# Side-chain requirements for a minibinder against TsaE

TsaE is a bacterial protein involved in making the tRNA modification threonylcarbamoyladenosine, and the version targeted here came from Mycoplasmatota. The site combined aromatic side chains, loops with accessible backbone groups and an acidic helix.

Target sequence: MILNKEFKTSSLEELNIVADYVLENLTKSKVILLNGELGAGKTALIKKIAFKLGIKETITSPTFGYMKQYNGLIHMDAYNLSGSIEEFEDYKEDNDILAIEWSNNVDIFYNNYVYIEALIDIYENHIFKVKVVK

Starting binder sequence: SEEEDAAQQAKNEIEKHATQLALYETQQQLKLDPGNAGLLAERKQLKKQLVATMRRQRAIERREAARQQ

Structure prediction before any mutation:
Amino acid sequence: MILNKEFKTSSLEELNIVADYVLENLTKSKVILLNGELGAGKTALIKKIAFKLGIKETITSPTFGYMKQYNGLIHMDAYNLSGSIEEFEDYKEDNDILAIEWSNNVDIFYNNYVYIEALIDIYENHIFKVKVVK
Amino acid sequence: SEEEDAAQQAKNEIEKHATQLALYETQQQLKLDPGNAGLLAERKQLKKQLVATMRRQRAIERREAARQQ
Repeated sequence: MILNKEFKTSSLEELNIVADYVLENLTKSKVILLNGELGAGKTALIKKIAFKLGIKETITSPTFGYMKQYNGLIHMDAYNLSGSIEEFEDYKEDNDILAIEWSNNVDIFYNNYVYIEALIDIYENHIFKVKVVK
Repeated sequence: SEEEDAAQQAKNEIEKHATQLALYETQQQLKLDPGNAGLLAERKQLKKQLVATMRRQRAIERREAARQQ
């Protein structure tokens, strides 16, 4: 089953609606794939998701470090990666949500996931196209 | 002990940074020679090393959390 929904946001507070939708529609894998140009809002959305999970640490993209663990959340940034990520996936436990920025850079073989394309329009509104694949 | 865990966590952090740097360097070399089997194998091993270090860090974090209960 595939669900598609688009959100247009103009403030960080409006990201709460997108984060709620993503968390309400997590699939069995608990994998969130995020793609979109630099500055389009991928990390900002992950920050909102982390906040809703009760994570109190400051969330930063682990671009150079590739992966960072929080309680209940693994945040990956595949900007500088290619090929398989199975070694990183082996780290994931059943309670972990795995959020991967720049996931189109790497080989992904999950058959269920939430896929997000983040865009910025000419008025600097952030558009999040959310696809849920169950 | 708390002191032993802190010392080990400092060692884990050093190892993690060294592994991240080595992985970055290997990926730069692969950009110049993408099919190099030796570099591909090295990258795979470095990914495994990074994950192993993170597992050790997580184990210490969980032991610390248990002490607060």

Helix 1 of the 69-residue binder lay against target residues F64 to Y66, N80 and L81, while helix 2 ran along the target from S82 past F88 and Y91 to E93. All structures and outcomes were computed, and none was tested experimentally. Each mutant was compared with the template, meaning the best design up to that point.

## 1. R58M

Introducing R58M resulted in a predicted loss of binding. On helix 2, the arginine had hydrogen-bonded to target Q69 and Y91 and formed salt bridges with E93 and D96. Methionine only rested against Q69, suggesting that hydrophobic contact could not replace this polar network.

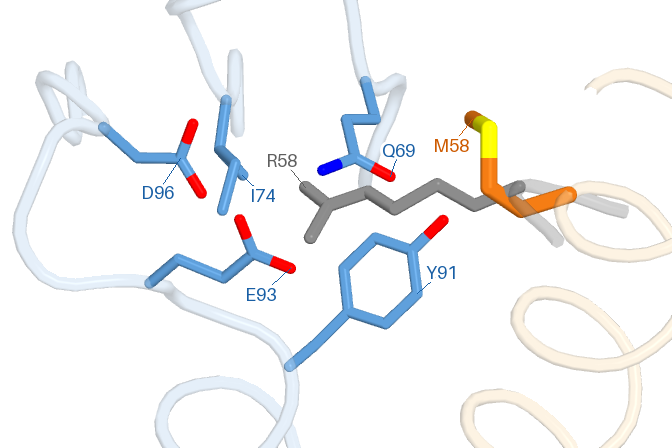
R58M (old side chain gray, new orange) with target Q69, Y91, E93 and D96 (blue). Each close-up shows one of several predicted models, with close polar atoms joined by dashes; the text follows the consensus of the predictions, so the two can differ.

## 2. E61D

Predicted binding after E61D was about the same. Neither acid made a lasting target contact from this helix 2 position, and the template was retained.

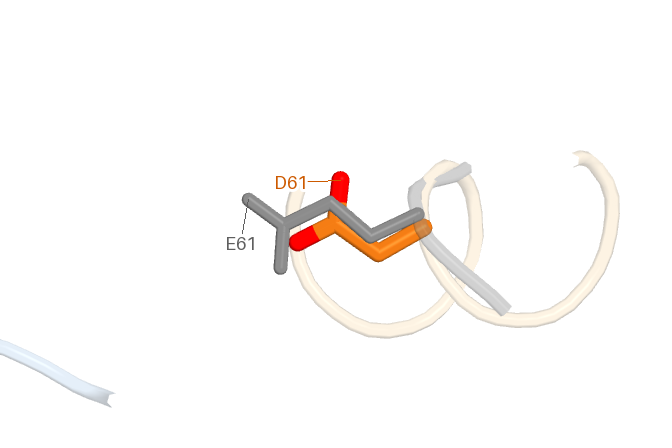
E61D, with no target residue near enough to draw.

## 3. Y24Q

Bearing Y24Q, the binder was expected to bind with similar strength. Glutamine preserved the packing of this helix 1 position against target F64 and added a backbone hydrogen bond with Y66. The aromatic ring seemed dispensable, although the mutation was not kept.

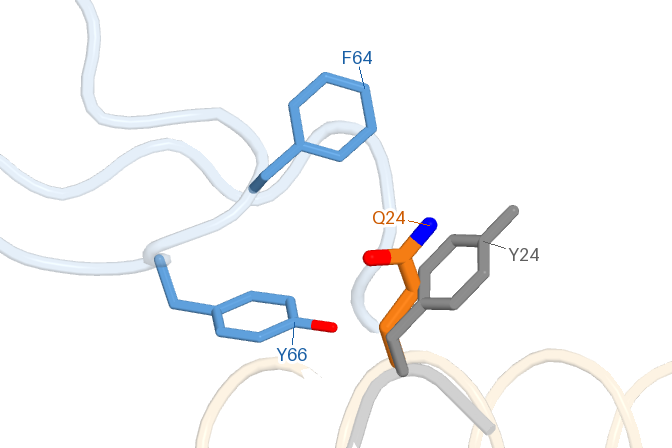
Y24Q beside target F64 and Y66.

## 4. M54E

With M54E in place, the target was predicted to be engaged less well than by the template. Methionine on helix 2 had lain against target M67 and Y91, whereas glutamate paired with K68 and hydrogen-bonded to the Q69 backbone. These bonds apparently did not repay the lost hydrophobic packing and other lapsed contacts.

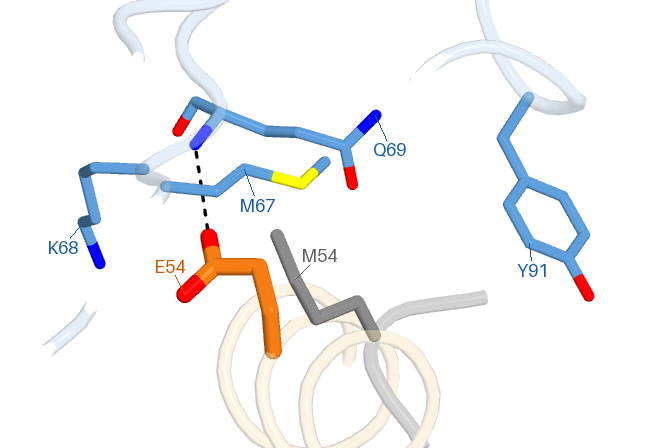
M54E among target M67, K68, Q69 and Y91.

## 5. Q27R

Taking on Q27R brought a large loss of computed binding. Like glutamine, arginine reached from helix 1 to target L81 and the N80 backbone, but it lacked the hydrogen bond to Y66. That modest difference hardly explained so large a penalty, to which bulk or positive charge may have contributed.

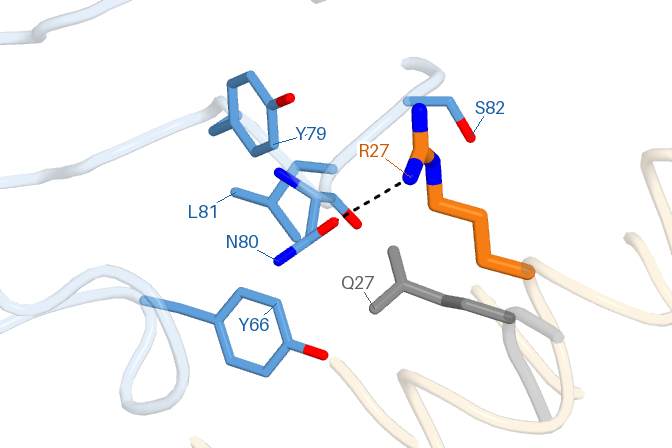
Q27R near target Y66, N80 and L81.

## 6. T26V

Modelled binding after T26V was essentially unchanged. Neither residue held a steady target contact from helix 1. Hydrogen bonds to target S82 appeared elsewhere without evident benefit, and threonine stayed.

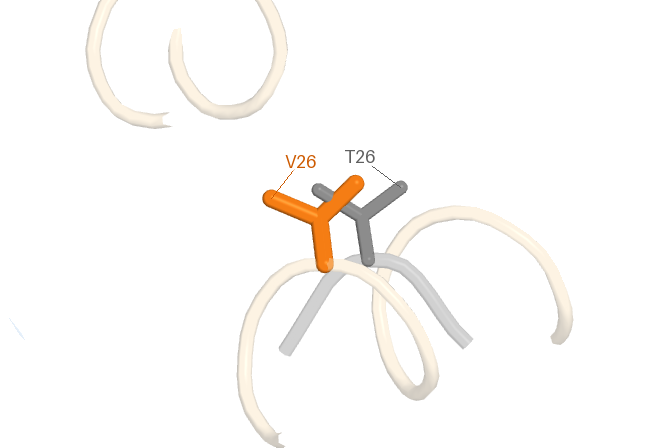
T26V, with no target residue within drawing range.

## 7. R58N

Carrying R58N, the binder was predicted to bind less strongly. Asparagine kept the hydrogen bonds to target Q69 and Y91 but gave up arginine's packing and salt bridges, and binder R62 also parted from target E93. Hydrogen bonding alone therefore appeared insufficient here.

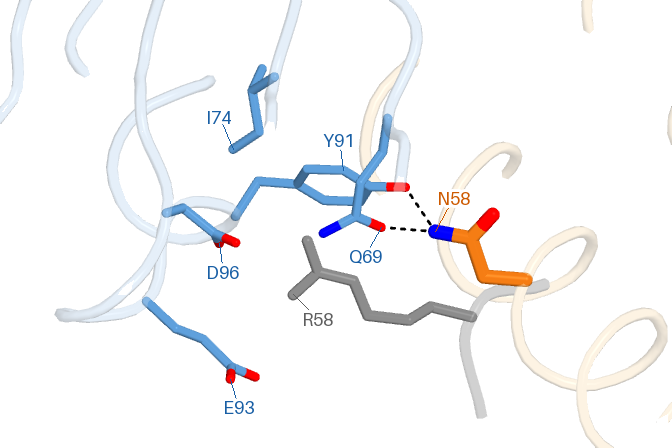
R58N with target Q69, Y91, E93 and D96.

## 8. R62D

With R62D, predicted engagement roughly matched that of the template, which was retained. Near the end of helix 2, aspartate lost arginine's salt bridge to target E93 and found no stable partner. Tolerance of this charge reversal implied that the peripheral bridge contributed little.

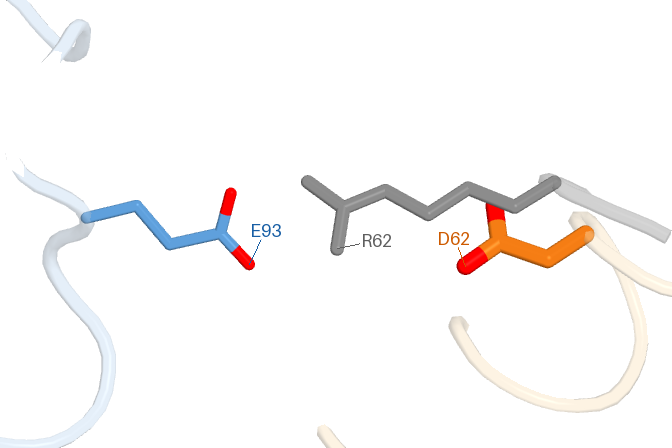
R62D and target E93.

## 9. V51G

Introducing V51G produced no clear change in predicted binding. Valine on helix 2 had packed against target F88 and Y91, which glycine scarcely reached. The contacts did not explain this tolerance, though small gains elsewhere may have compensated. Valine was kept.

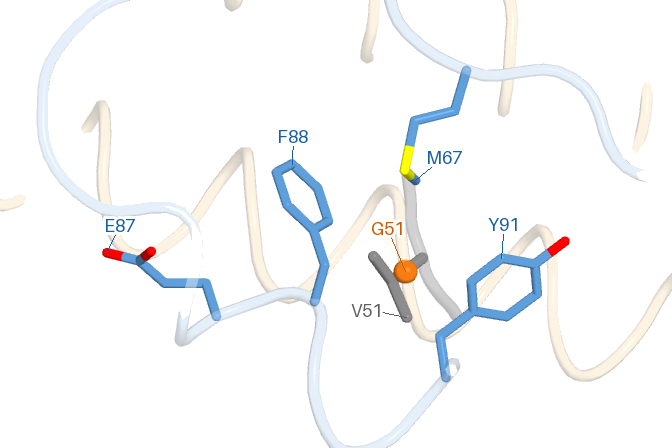
V51G facing target F88 and Y91.

## 10. R58E

Computed binding after R58E was weaker. Arginine's network gave way to a glancing contact with target Q69, and binder R62 lost its salt bridge. A carboxylate was probably ill suited to the neighbourhood of target E93 and D96.

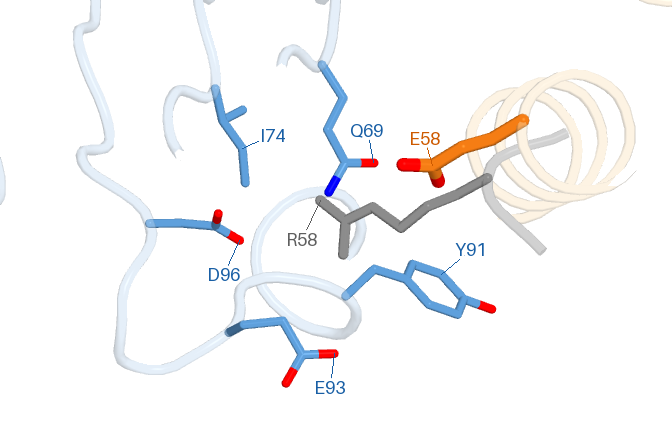
R58E near target Q69, E93 and D96.

## 11. R43Q

Bearing R43Q, the binder was predicted to bind more strongly, and this mutant became the template. Arginine on helix 2 had hydrogen-bonded to the side chain of target S82, while glutamine bonded to both side chain and backbone. The shorter, neutral amide plausibly fitted this loop better. Binder Q20 and Q27 also gained contacts with target Y66 and S82, respectively, although binder R58 lost its bridge to target D96.

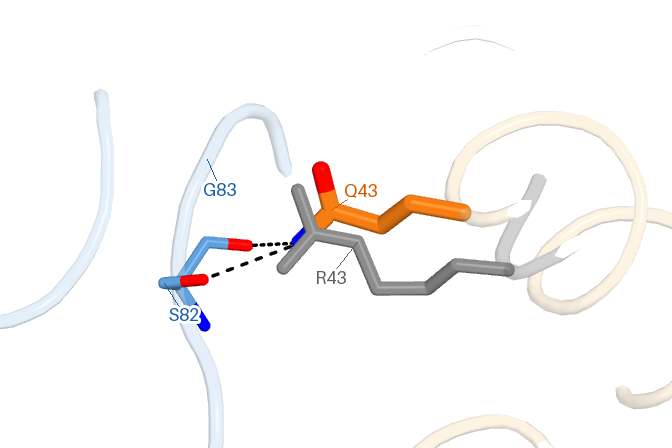
R43Q beside target S82 and G83.

## 12. K47Y

With K47Y in place, modelled engagement was far poorer than with the new template. Lysine on helix 2 had packed against target E87 and F88 while hydrogen-bonding to the backbone of S82 and S84. Tyrosine extended the packing to L81 but lost both bonds, and several helix 1 hydrogen bonds also lapsed. The position seemed to need a slender chain ending in a donor.

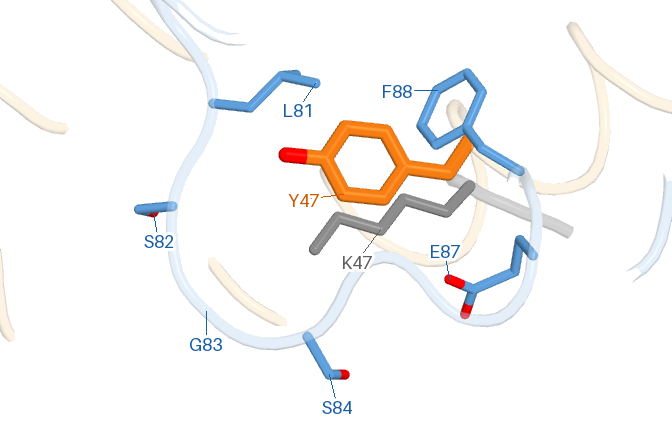
K47Y with target L81, S82, S84, E87 and F88.

## 13. R58V

Taking on R58V caused a large predicted loss of binding. Valine only grazed target Q69 and Y91, to which arginine had hydrogen-bonded, and could not pair with E93. As with the other replacements here, the likely deficit was a positive charge carried on a long side chain.

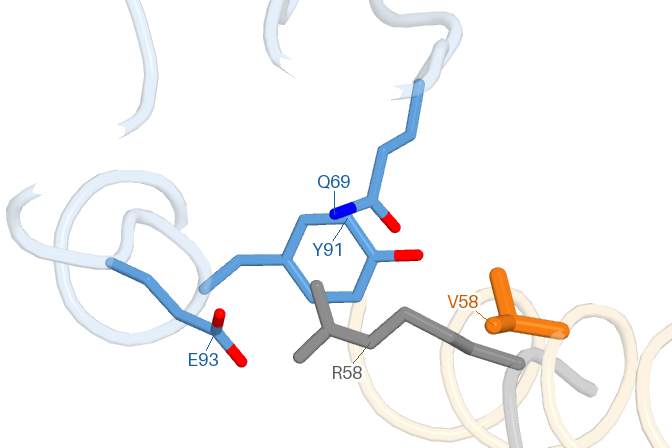
R58V opposite target Q69, Y91 and E93.

## 14. V51K

Predicted binding after V51K was far weaker. The complex could not be modelled reliably, leaving the new contacts unknown. Since glycine had been tolerated, crowding a long, charged residue against target F88 and Y91 was a likelier cause than losing valine's packing.

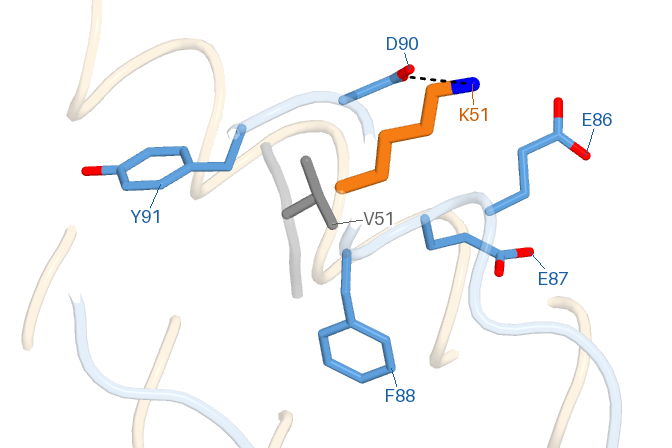
V51K near target E87, F88 and Y91.

## 15. L50Q

Carrying L50Q, the binder was expected to bind much less strongly. Glutamine on helix 2 retained leucine's contact with target F88 and hydrogen-bonded to the G65 backbone, while binder Q20 lost its hold on target G65 and Y66. The amide may have displaced Q20 while also making a hydrophobic contact more polar.

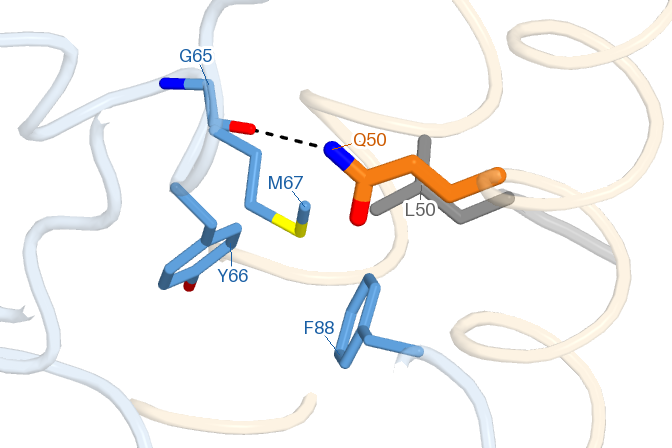
L50Q among target G65, Y66, M67 and F88.

## 16. K44H

With K44H, the target was predicted to be engaged about as well as by the template. Histidine on helix 2 still packed against target E87, exchanging lysine's salt bridge for a hydrogen bond. Either interaction seemed adequate, and lysine remained.

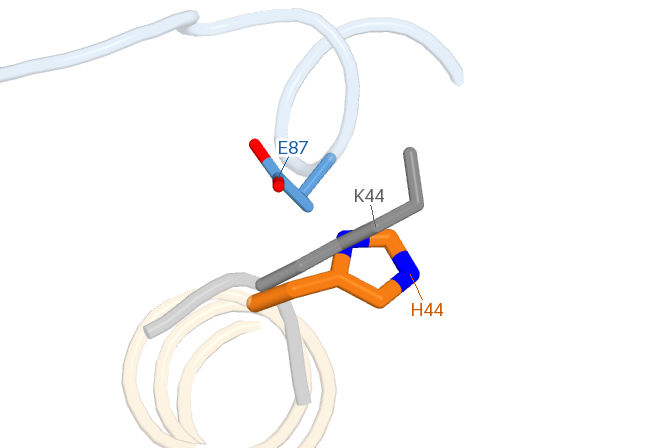
K44H beside target E87.

## 17. Q27E

Introducing Q27E improved predicted binding, and the mutation joined R43Q in the template. Glutamine had hydrogen-bonded to the backbone of target N80 and S82. Glutamate released N80, stayed against L81 and bonded to both the backbone and hydroxyl of S82, while binder L23 and K47 gained packing against target L81. A carboxylate is a strong hydrogen-bond acceptor, and a preference for acceptors here would also fit the poor result with arginine.

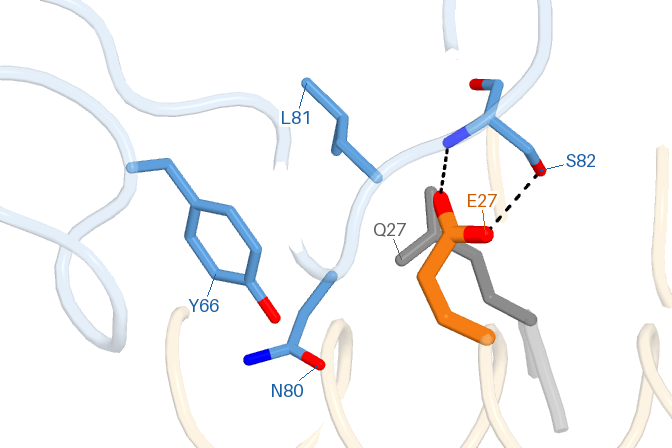
Q27E with target Y66, N80, L81 and S82.

## 18. R55K

Computed binding after R55K was about the same, so arginine was kept. On helix 2, lysine traded a hydrogen bond to the backbone of target D90 for a salt bridge with its side chain. Both residues packed against target Y91 and appeared interchangeable.

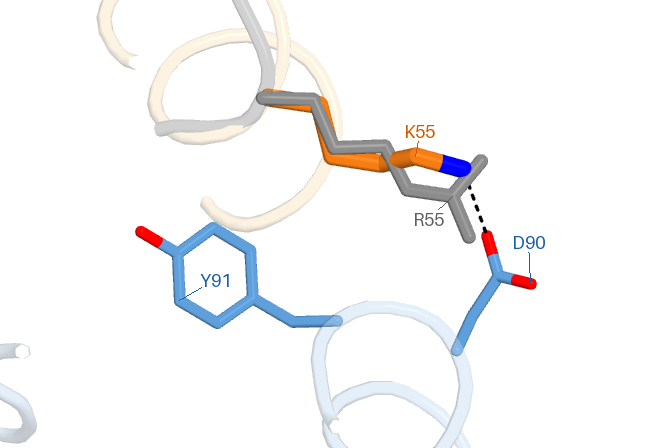
R55K beside target D90 and Y91.

## The final design and the preferences of the site

The best design carried Q27E and R43Q and was predicted to bind far better than the starting binder, with a confidently modelled interface.

Final binder sequence: SEEEDAAQQAKNEIEKHATQLALYETEQQLKLDPGNAGLLAEQKQLKKQLVATMRRQRAIERREAARQQ

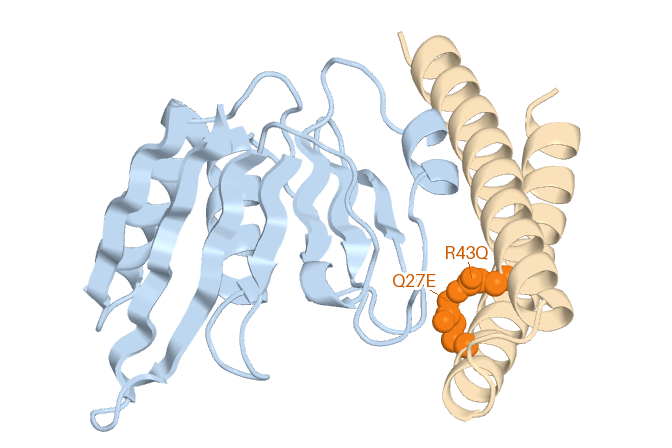
The final complex, with the target pale blue, the binder pale orange and the Q27E and R43Q side chains as orange spheres.

The predictions favored a binder that surrounded the target's S82 loop with hydrogen bonds, using glutamate at position 27, glutamine at 43 and lysine at 47. They also favored hydrophobic side chains at 50 and 54 against target Y66, M67, F88 and Y91, with a small residue at 51. At 58, arginine outperformed every replacement tried, probably because it could reach target Q69, Y91 and E93 at once.

Binder positions 24, 26, 44, 55, 61 and 62 each tolerated the one substitution tried. By the same predictions, the changes to avoid were arginine at 27, tyrosine at 47, lysine at 51, polar replacements at 50 or 54, and removal of the arginine at 58.